Student: The target is 4a-hydroxytetrahydrobiopterin dehydratase from Stanieria: MFKVKRKSQVTSKTILFNQQTNIVDSKNQVALKTLSSKELKLALAQLKGWQLQEGKLHRRFCFSSFEKALGFMSGLALSAKKIEHHLEESELYNCVTVDLITPEIGGITDLDVQLAQQANRLASILKAFY

The starting binder is a nanobody: QVQLQESGGGLVQAGGSLRLSCAASGRTFSLFTEGWFRKAPGKEREFVAAIRRAIGAIYYADSVKGRFAFSRDNAKNTVYLQMNSLKPEDTAVYYCVAARTIVDVEKGSERYSYWGQGTQVTVSS

Folding the sequences together gives this model.
């Protein structure tokens, strides 16, 4: 068993969000807010197989082979890197557990929901089974 | 990069309807908010409508609520603005906009990183 933990932070040279000394890429941070309870319910209704667990979006994906599980983990990590967002995933017995939260905000944001949607699309392409 | 291409503008009589389309191409996966702004001569850019894609919430400016309807075709990566009961004050260049960040959708046009070239809508009396 192993865990793959990857943290991405968005940086932008063009953003001056009242930072006094450093240019910080905070476009995603400035625009990000924790989903309200109502917004989270709306998101979960559209996120098949995902649930709220310990303050994170949580889902487990199972695959018919180790190669597919690795392909899923790698593909989702690339998606998280492209939007520079935090991703927690671990693999055990060809199943990948994914947990999504925005640590710098301290809650679930639109970025977490978007990665959950991408995980579902990738799992469908790789023919994930329970 | 993302490219946005508007279509569907034109001349219409007051009370009429138009449907604007905006096709997005490129790396659209990273877009979180998609919408429409408009600019009339002598006025600032004005928010019209937008969607937060992650939660499916659609927002409208008060001036267009009940008359305009925003929709999205995920398969075609295209957003639409159905404009009904058009008034002369709706005359403007309409811009398709997008951002990879989650913004207060109606706040300042400067928050949107991607802009189409605009399509003219003219509503005659």
């Amino acid at each position: 068993m192993f865990k793959v933990k990857r943290k991405s932070q968005v940086t932008s040279k063009t953003i001056l969000f009242n930072q006094q000394t450093n240019i910080v890429d905070s476009k995603n941070q400035v625009a990000l807010k924790t989903l309200s309870s109502k917004e989270l319910k709306l998101a979960l209704a559209q996120l098949k197989g995902w649930q709220l667990q310990e303050g994170k979006l949580h889902r487990r994906f199972c695959f018919s082979s180790f190669e597919k599980a690795l392909g899923f983990m790698s593909g989702l990590a690339l998606s998280a890197k492209k939007i520079e967002h935090h991703l927690e995933e671990s693999e055990l017995y060809n199943c990948v557990t994914v947990d999504l939260i925005t640590p710098e905000i301290g809650g679930i944001t639109d970025l977490d929901v978007q990665l959950a949607q991408q995980a579902n699309r990738l799992a469908s392409i790789l023919k994930a089974f329970y | 990069q993302v490219q946005l291409q508007e279509s569907g503008g034109g001349l219409v009589q007051a009370g009429g309807s138009l449907r604007l389309s905006c096709a997005a191409s490129g790396r659209t996966f990273s877009l979180f908010t998609e919408g429409w702004f408009r600019k009339a001569p002598g006025k600032e850019r004005e928010f019209v409508a937008a969607i937060r894609r992650a939660i499916g919430a659609i927002y409208y400016a008060d001036s267009v609520k009940g008359r305009f309807a925003f929709s999205r075709d995920n398969a075609k990566n295209t957003v639409y603005l159905q404009m009904n009961s058009l008034k002369p004050e709706d005359t403007a260049v309409y811009y398709c906009v997008a951002a990879r960040t989650i913004v207060d959708v109606e706040k300042g046009s400067e928050r949107y990183s991607y802009w189409g070239q605009g399509t003219q809508v003219t509503v005659s009396s």

Where do they meet?

Tutor: On a mostly helical site. With each chain numbered sequentially, the binder's CDR1 lies against target Ile83, Leu111 and Gln114, CDR2 meets the acidic Glu39 and Asp110, and CDR3 reaches the loop carrying Lys33. No measurements stand behind these structures or outcomes; all are predictions. Each mutant is compared with the reference, the best design so far.

Student: Binder Ala54, in CDR2, rests on target Asp110 and Val113, with a backbone hydrogen bond to Gln117. Does A54Q weaken or strengthen the grip?

Tutor: It is predicted to weaken it. The mutant cannot be placed reliably, so its contacts are unknown. Glutamine may be too long for a space that holds a methyl group.

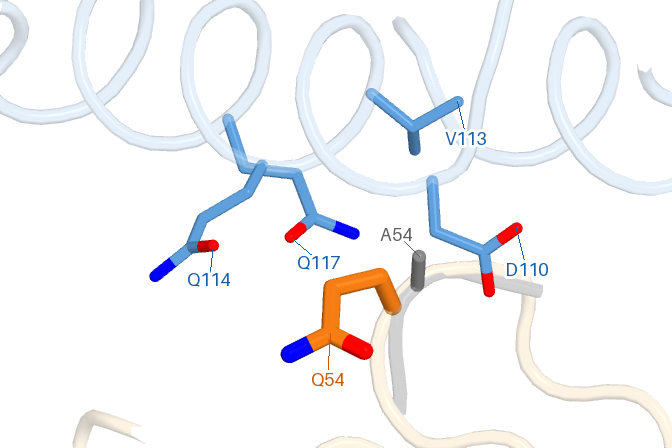
A54Q, with the old side chain gray, the new one orange, and target Asp110, Val113, Gln114 and Gln117 blue. Here and below, any dashes link polar atoms that lie close in one sampled model; some don't hold up in repeat predictions, and the text doesn't count them.

Student: Binder Ile102, in CDR3, has no lasting contact with the target. Is I102V a gain-of-binding swap?

Tutor: Yes, it gains predicted binding and becomes the reference. The binder shifts, and Val102 lies against target Lys33 and forms a backbone-to-backbone hydrogen bond with Ala31. Binder Thr101 also bonds to the target backbone, although binder Asp104 loses its salt bridge to Lys33. The shorter side chain probably lets the two loops draw together.

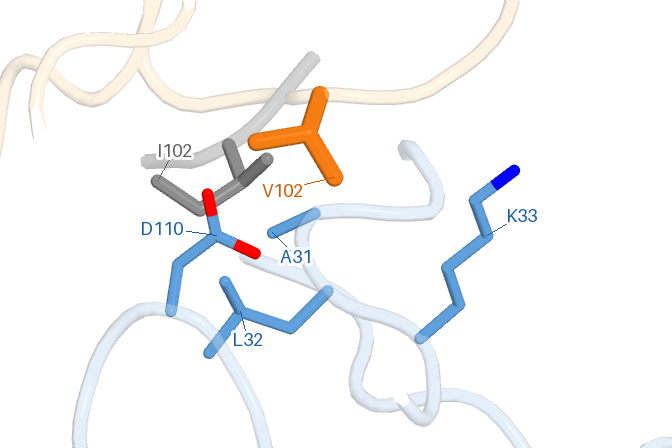
I102V beside target Ala31, Leu32, Lys33 and Asp110.

Student: Binder Thr101 now hydrogen-bonds to the backbone of target Val30 and touches Ala31. Does T101G hurt binding?

Tutor: Yes, predicted binding suffers. The pose moves, and Gly101 only grazes target Ala31 and Leu32. Glycine has no side chain to bury and may also loosen the loop.

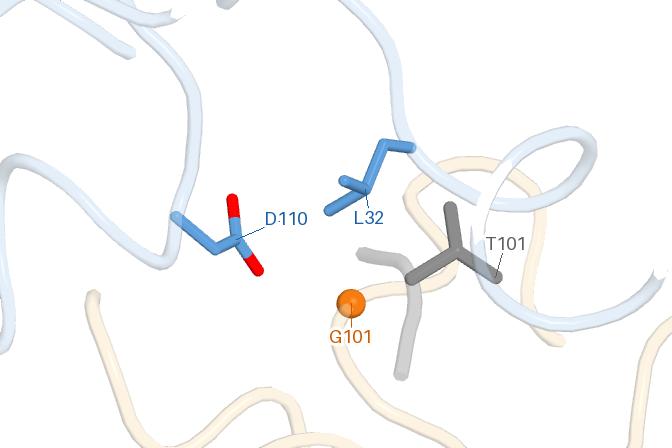
T101G near target Leu32 and Asp110, with the old binder laid onto the new pose.

Student: Binder Arg52, in CDR2, forms salt bridges with target Glu39 and Asp110, close to the similarly charged Lys33. Is the effect of R52H on affinity positive, negative or null?

Tutor: Strongly negative, as computed, and no dependable pose emerges. Histidine is shorter and mostly uncharged, so it probably cannot bridge the two acids.

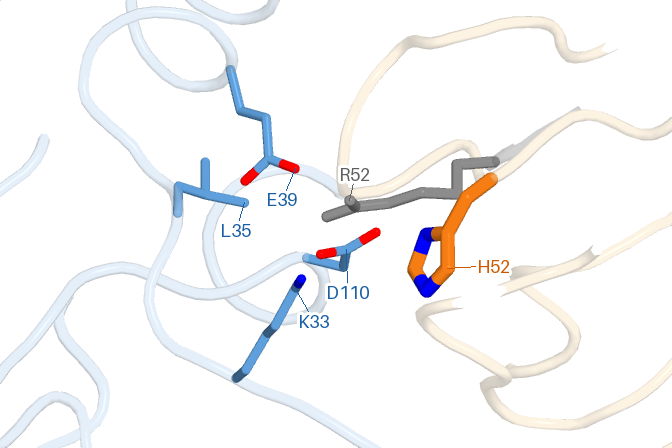
R52H laid onto the earlier design's pose, among target Lys33, Leu35, Glu39 and Asp110.

Student: Binder Phe32, in CDR1, sits against target Leu32, Leu111 and Gln114. In which direction does F32W push binding?

Tutor: Downward, in the prediction. Trp32 touches and hydrogen-bonds to target Gln114 but leaves both leucines, and the binder's bonds to target Val30 and Ala31 disappear. The larger ring seems to fit this hydrophobic patch poorly.

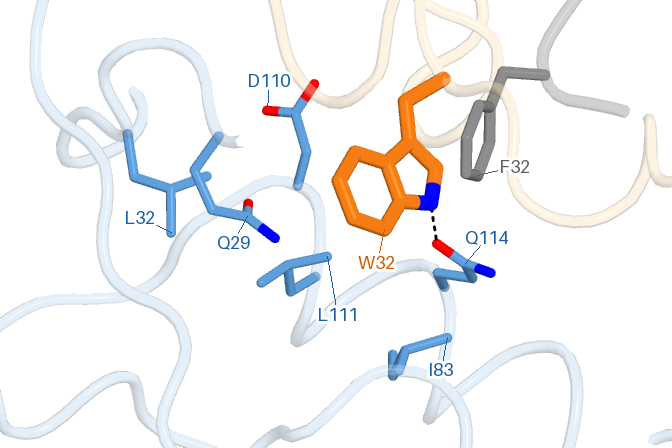
F32W with nearby target residues, including Leu32, Ile83, Leu111 and Gln114.

Student: The binder's Glu110, in CDR3, only brushes target Gln29. Does E110L loosen or tighten the grip?

Tutor: It loosens the modelled grip greatly. The new leucine finds no steady partner, the pose shifts, and binder Phe29 loses its backbone hydrogen bond to target Gln114. The glutamate's own contacts do not explain so large a loss.

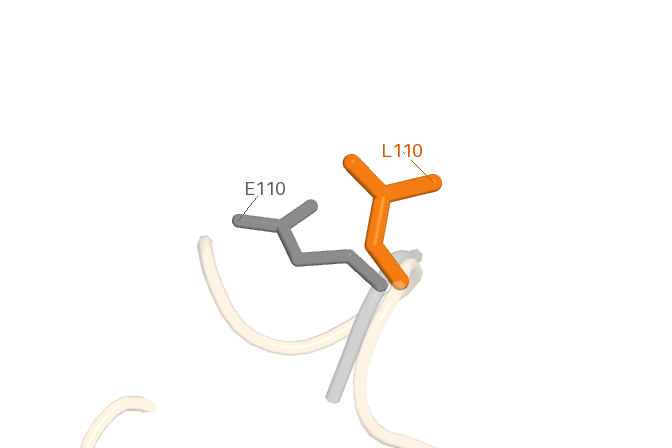
E110L, with the old binder laid onto the new pose and no target residue close enough to draw.

Student: Back at binder Thr101, with its bond to target Val30 and its contact with Ala31, should T101F count as a gain of binding?

Tutor: No, it loses predicted binding. Phe101 reaches target Asn28, Ala31, Leu32 and Leu111, but the binder moves and the threonine's hydrogen bond is gone. The ring may be too bulky to seat well, though the contacts alone do not settle it.

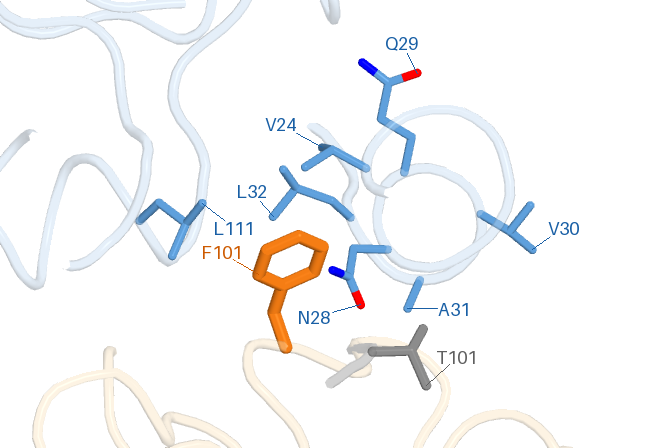
T101F among target residues including Asn28, Val30, Ala31, Leu32 and Leu111.

Student: Does F32V hurt binding, given that the binder's ring touches target Leu32, Leu111 and Gln114?

Tutor: No, predicted binding is essentially unchanged, and the reference stays. Val32 touches target Asp110 in a shifted pose. Binder Phe29 picks up packing against target Gln114 and Leu115, and binder Arg27 bonds to the backbone of target Lys82, which may compensate for the missing ring.

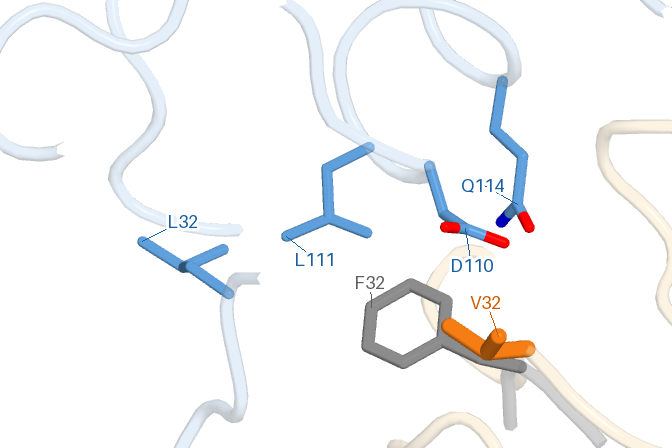
F32V beside target Leu32, Asp110, Leu111 and Gln114.

Student: Binder Arg52 pairs with target Glu39 and Asp110. Is the effect of R52K positive, negative or null?

Tutor: Negative, with a large predicted loss and no trustworthy pose. Charge alone appears insufficient. Lysine lacks arginine's broad guanidinium group, which can hydrogen-bond to two carboxylates at once.

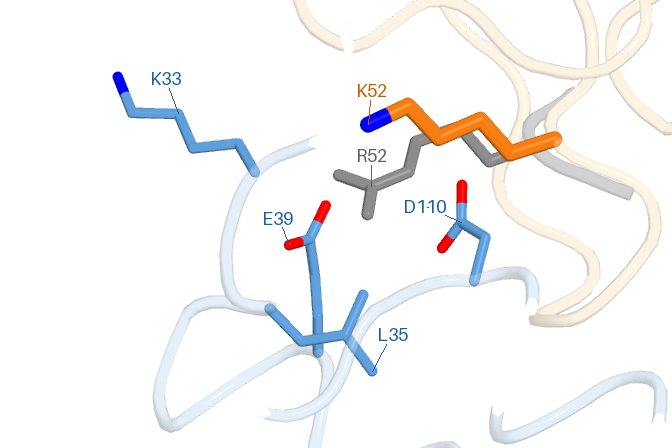
R52K among target Lys33, Leu35, Glu39 and Asp110.

Student: In the reference, binder Ala54 nestles against target Asp110, Val113 and Gln114 and bonds to Gln117. Which way does A54E push binding?

Tutor: Steeply downward, as modelled, leaving the binder's placement uncertain. Glutamate probably crowds the space while bringing a negative charge next to target Asp110.

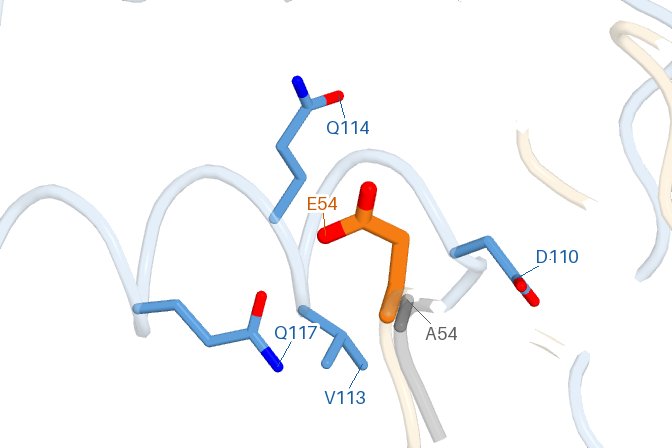
A54E beside target Asp110, Val113, Gln114 and Gln117.

Student: Binder Ile55, in CDR2, contacts target Leu35, Glu39, Leu42, Ala43 and Val113, and its backbone bonds to Gln46. Does I55M weaken or strengthen the hold?

Tutor: It weakens the predicted hold. In a shifted pose, Met55 keeps target Glu39, Leu42 and the Gln46 bond but loses Leu35, Ala43 and Val113. Branched isoleucine likely fills this hollow better than a flexible, unbranched chain.

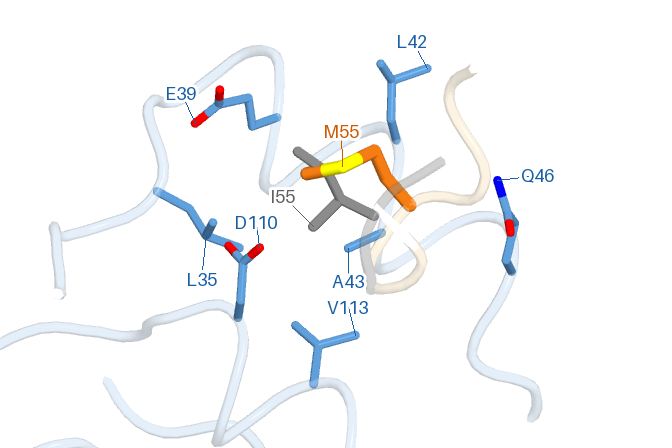
I55M with target residues including Leu35, Glu39, Leu42, Ala43, Gln46 and Val113.

Student: Is F32P, which replaces the binder's ring against target Leu32, Leu111 and Gln114, a gain-of-binding mutant?

Tutor: No, it is expected to lose binding. Pro32 hardly reaches target Gln114, binder Phe29 leaves target Ile83, and the bonds to target Val30 and Ala31 go. Proline constrains the backbone, perhaps preventing the adjustment that valine allows.

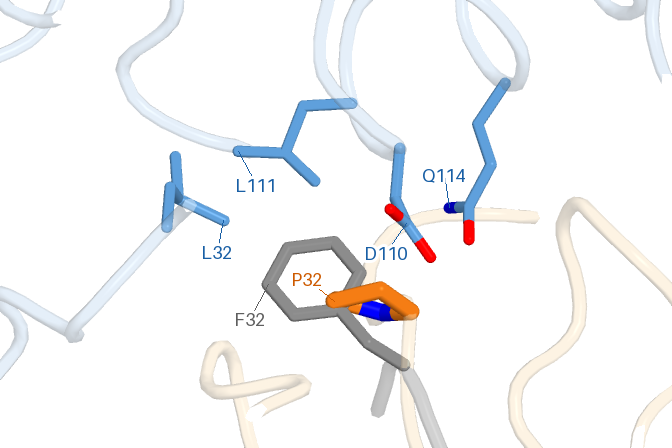
F32P near target Leu32, Asp110, Leu111 and Gln114.

Student: Binder Phe29, in CDR1, leans on target Ile83, with a backbone hydrogen bond to Gln114. Does F29L hurt binding?

Tutor: Yes, by prediction it does. The binder shifts, and Leu29 merely skims target Lys82. Leucine is hydrophobic too, but may lack the reach and broad face needed to cover Ile83.

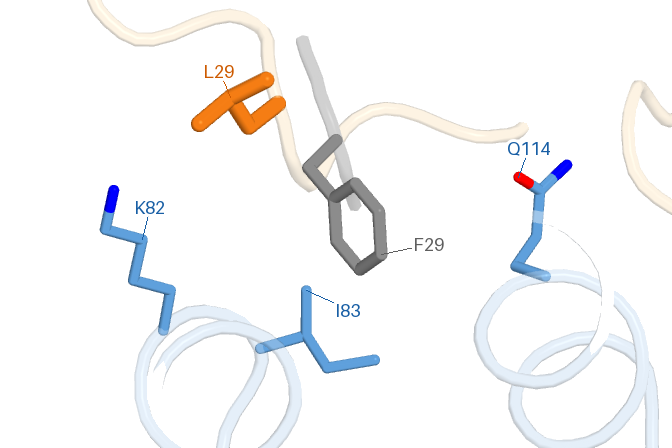
F29L beside target Lys82, Ile83 and Gln114.

Student: What effect does A54L have on affinity, where the binder's alanine meets target Asp110, Val113 and Gln114?

Tutor: A strongly negative computed effect, without a reliable pose. Polar, acidic and hydrophobic replacements all lose here, which points to size as the shared problem.

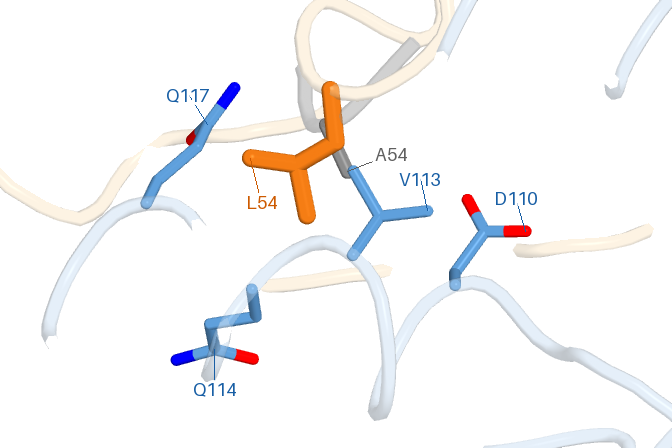
A54L among target Asp110, Val113, Gln114 and Gln117.

Student: Binder Arg100, in CDR3, makes only glancing contact with target Asp25 and Ala31. In which direction does R100K move binding?

Tutor: Nowhere; predicted binding stays about level, and the swap is not kept. Lys100 lies near the positive charge of target Lys27. In this pose the arginine presumably has little to lose.

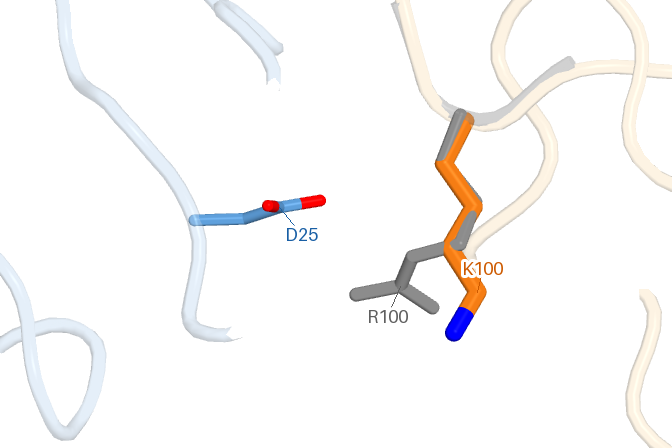
R100K near target Asp25.

Student: Does R52V weaken or strengthen the grip, where the binder's arginine bridges target Glu39 and Asp110?

Tutor: It weakens it sharply in the prediction, and no pose is convincing. Short, nonpolar valine would leave both acids without their partner.

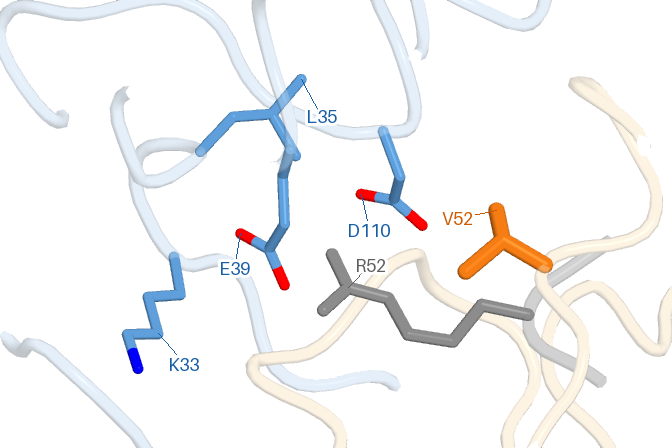
R52V beside target Lys33, Leu35, Glu39 and Asp110.

Student: Does R52T, putting a hydroxyl-bearing side chain in place of those same salt bridges, gain binding?

Tutor: No, the predicted loss is large, and the placement is again unresolved. A hydroxyl apparently replaces neither arginine's reach nor its charge.

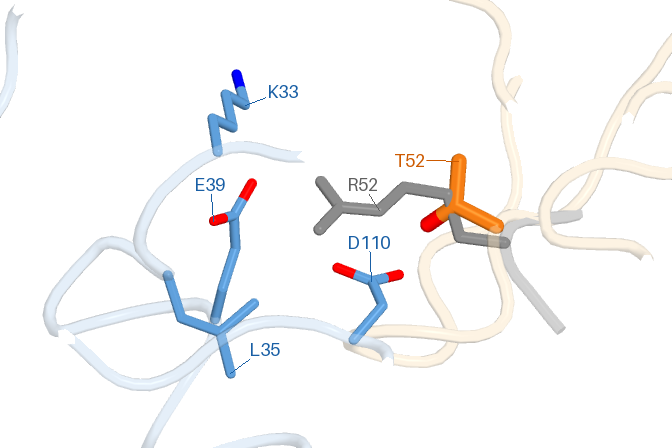
R52T laid onto the earlier design's pose, near target Lys33, Leu35, Glu39 and Asp110.

Student: Binder Thr101 still bonds to target Val30 and touches Ala31. Does T101V hurt binding?

Tutor: No, it helps predicted binding, and this mutant becomes the reference. The pose shifts, and Val101 settles against target Leu32, Asp110 and Leu111. Binder Ser30 and Phe32 gain contact with target Ile83, and binder Arg100 bonds to its backbone. Those gains around Ile83 also appear with T101G, so the likelier cause is valine itself: it has threonine's shape but is fully nonpolar, suiting the two leucines without phenylalanine's bulk.

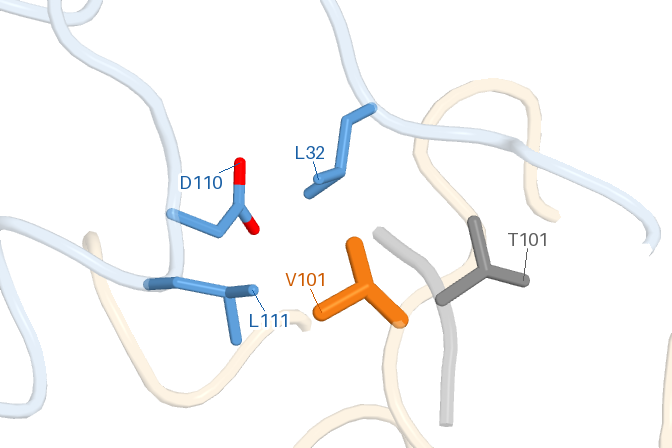
T101V beside target Leu32, Asp110 and Leu111, with the old binder laid onto the new pose.

Student: Which design is best overall?

Tutor: The one carrying I102V and T101V, predicted to bind far better than the start, with a confidently modelled interface: QVQLQESGGGLVQAGGSLRLSCAASGRTFSLFTEGWFRKAPGKEREFVAAIRRAIGAIYYADSVKGRFAFSRDNAKNTVYLQMNSLKPEDTAVYYCVAARVVVDVEKGSERYSYWGQGTQVTVSS

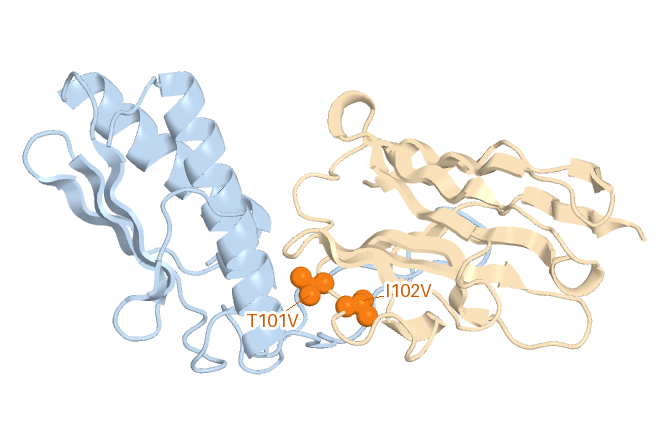
The whole final complex, with the target pale blue, the binder pale orange, and the side chains changed by T101V and I102V as orange spheres.

Student: What does this target want from a binder?

Tutor: In CDR2, the predictions favor arginine at 52 to bridge target Glu39 and Asp110, with even lysine a poor substitute. They favor a tiny alanine at 54, against target Val113, and isoleucine over methionine at 55, beside target Glu39.

In CDR1, they favor phenylalanines at 29 and 32, over target Ile83 and Leu111. Valine is tolerated at 32, while tryptophan and proline are best avoided.

In CDR3, they favor compact valines at 101 and 102, the former against target Leu32 and Leu111, where glycine seems too little and phenylalanine too much. In the final pose, binder Arg100 bonds to the backbone of target Ile83 and Glu84, so its earlier tolerance of lysine may not carry over, and binder Asp104 pairs with target Lys33 again. The predictions also favor the binder's Glu110 over leucine, a caution against assuming that a residue with little target contact is free to change.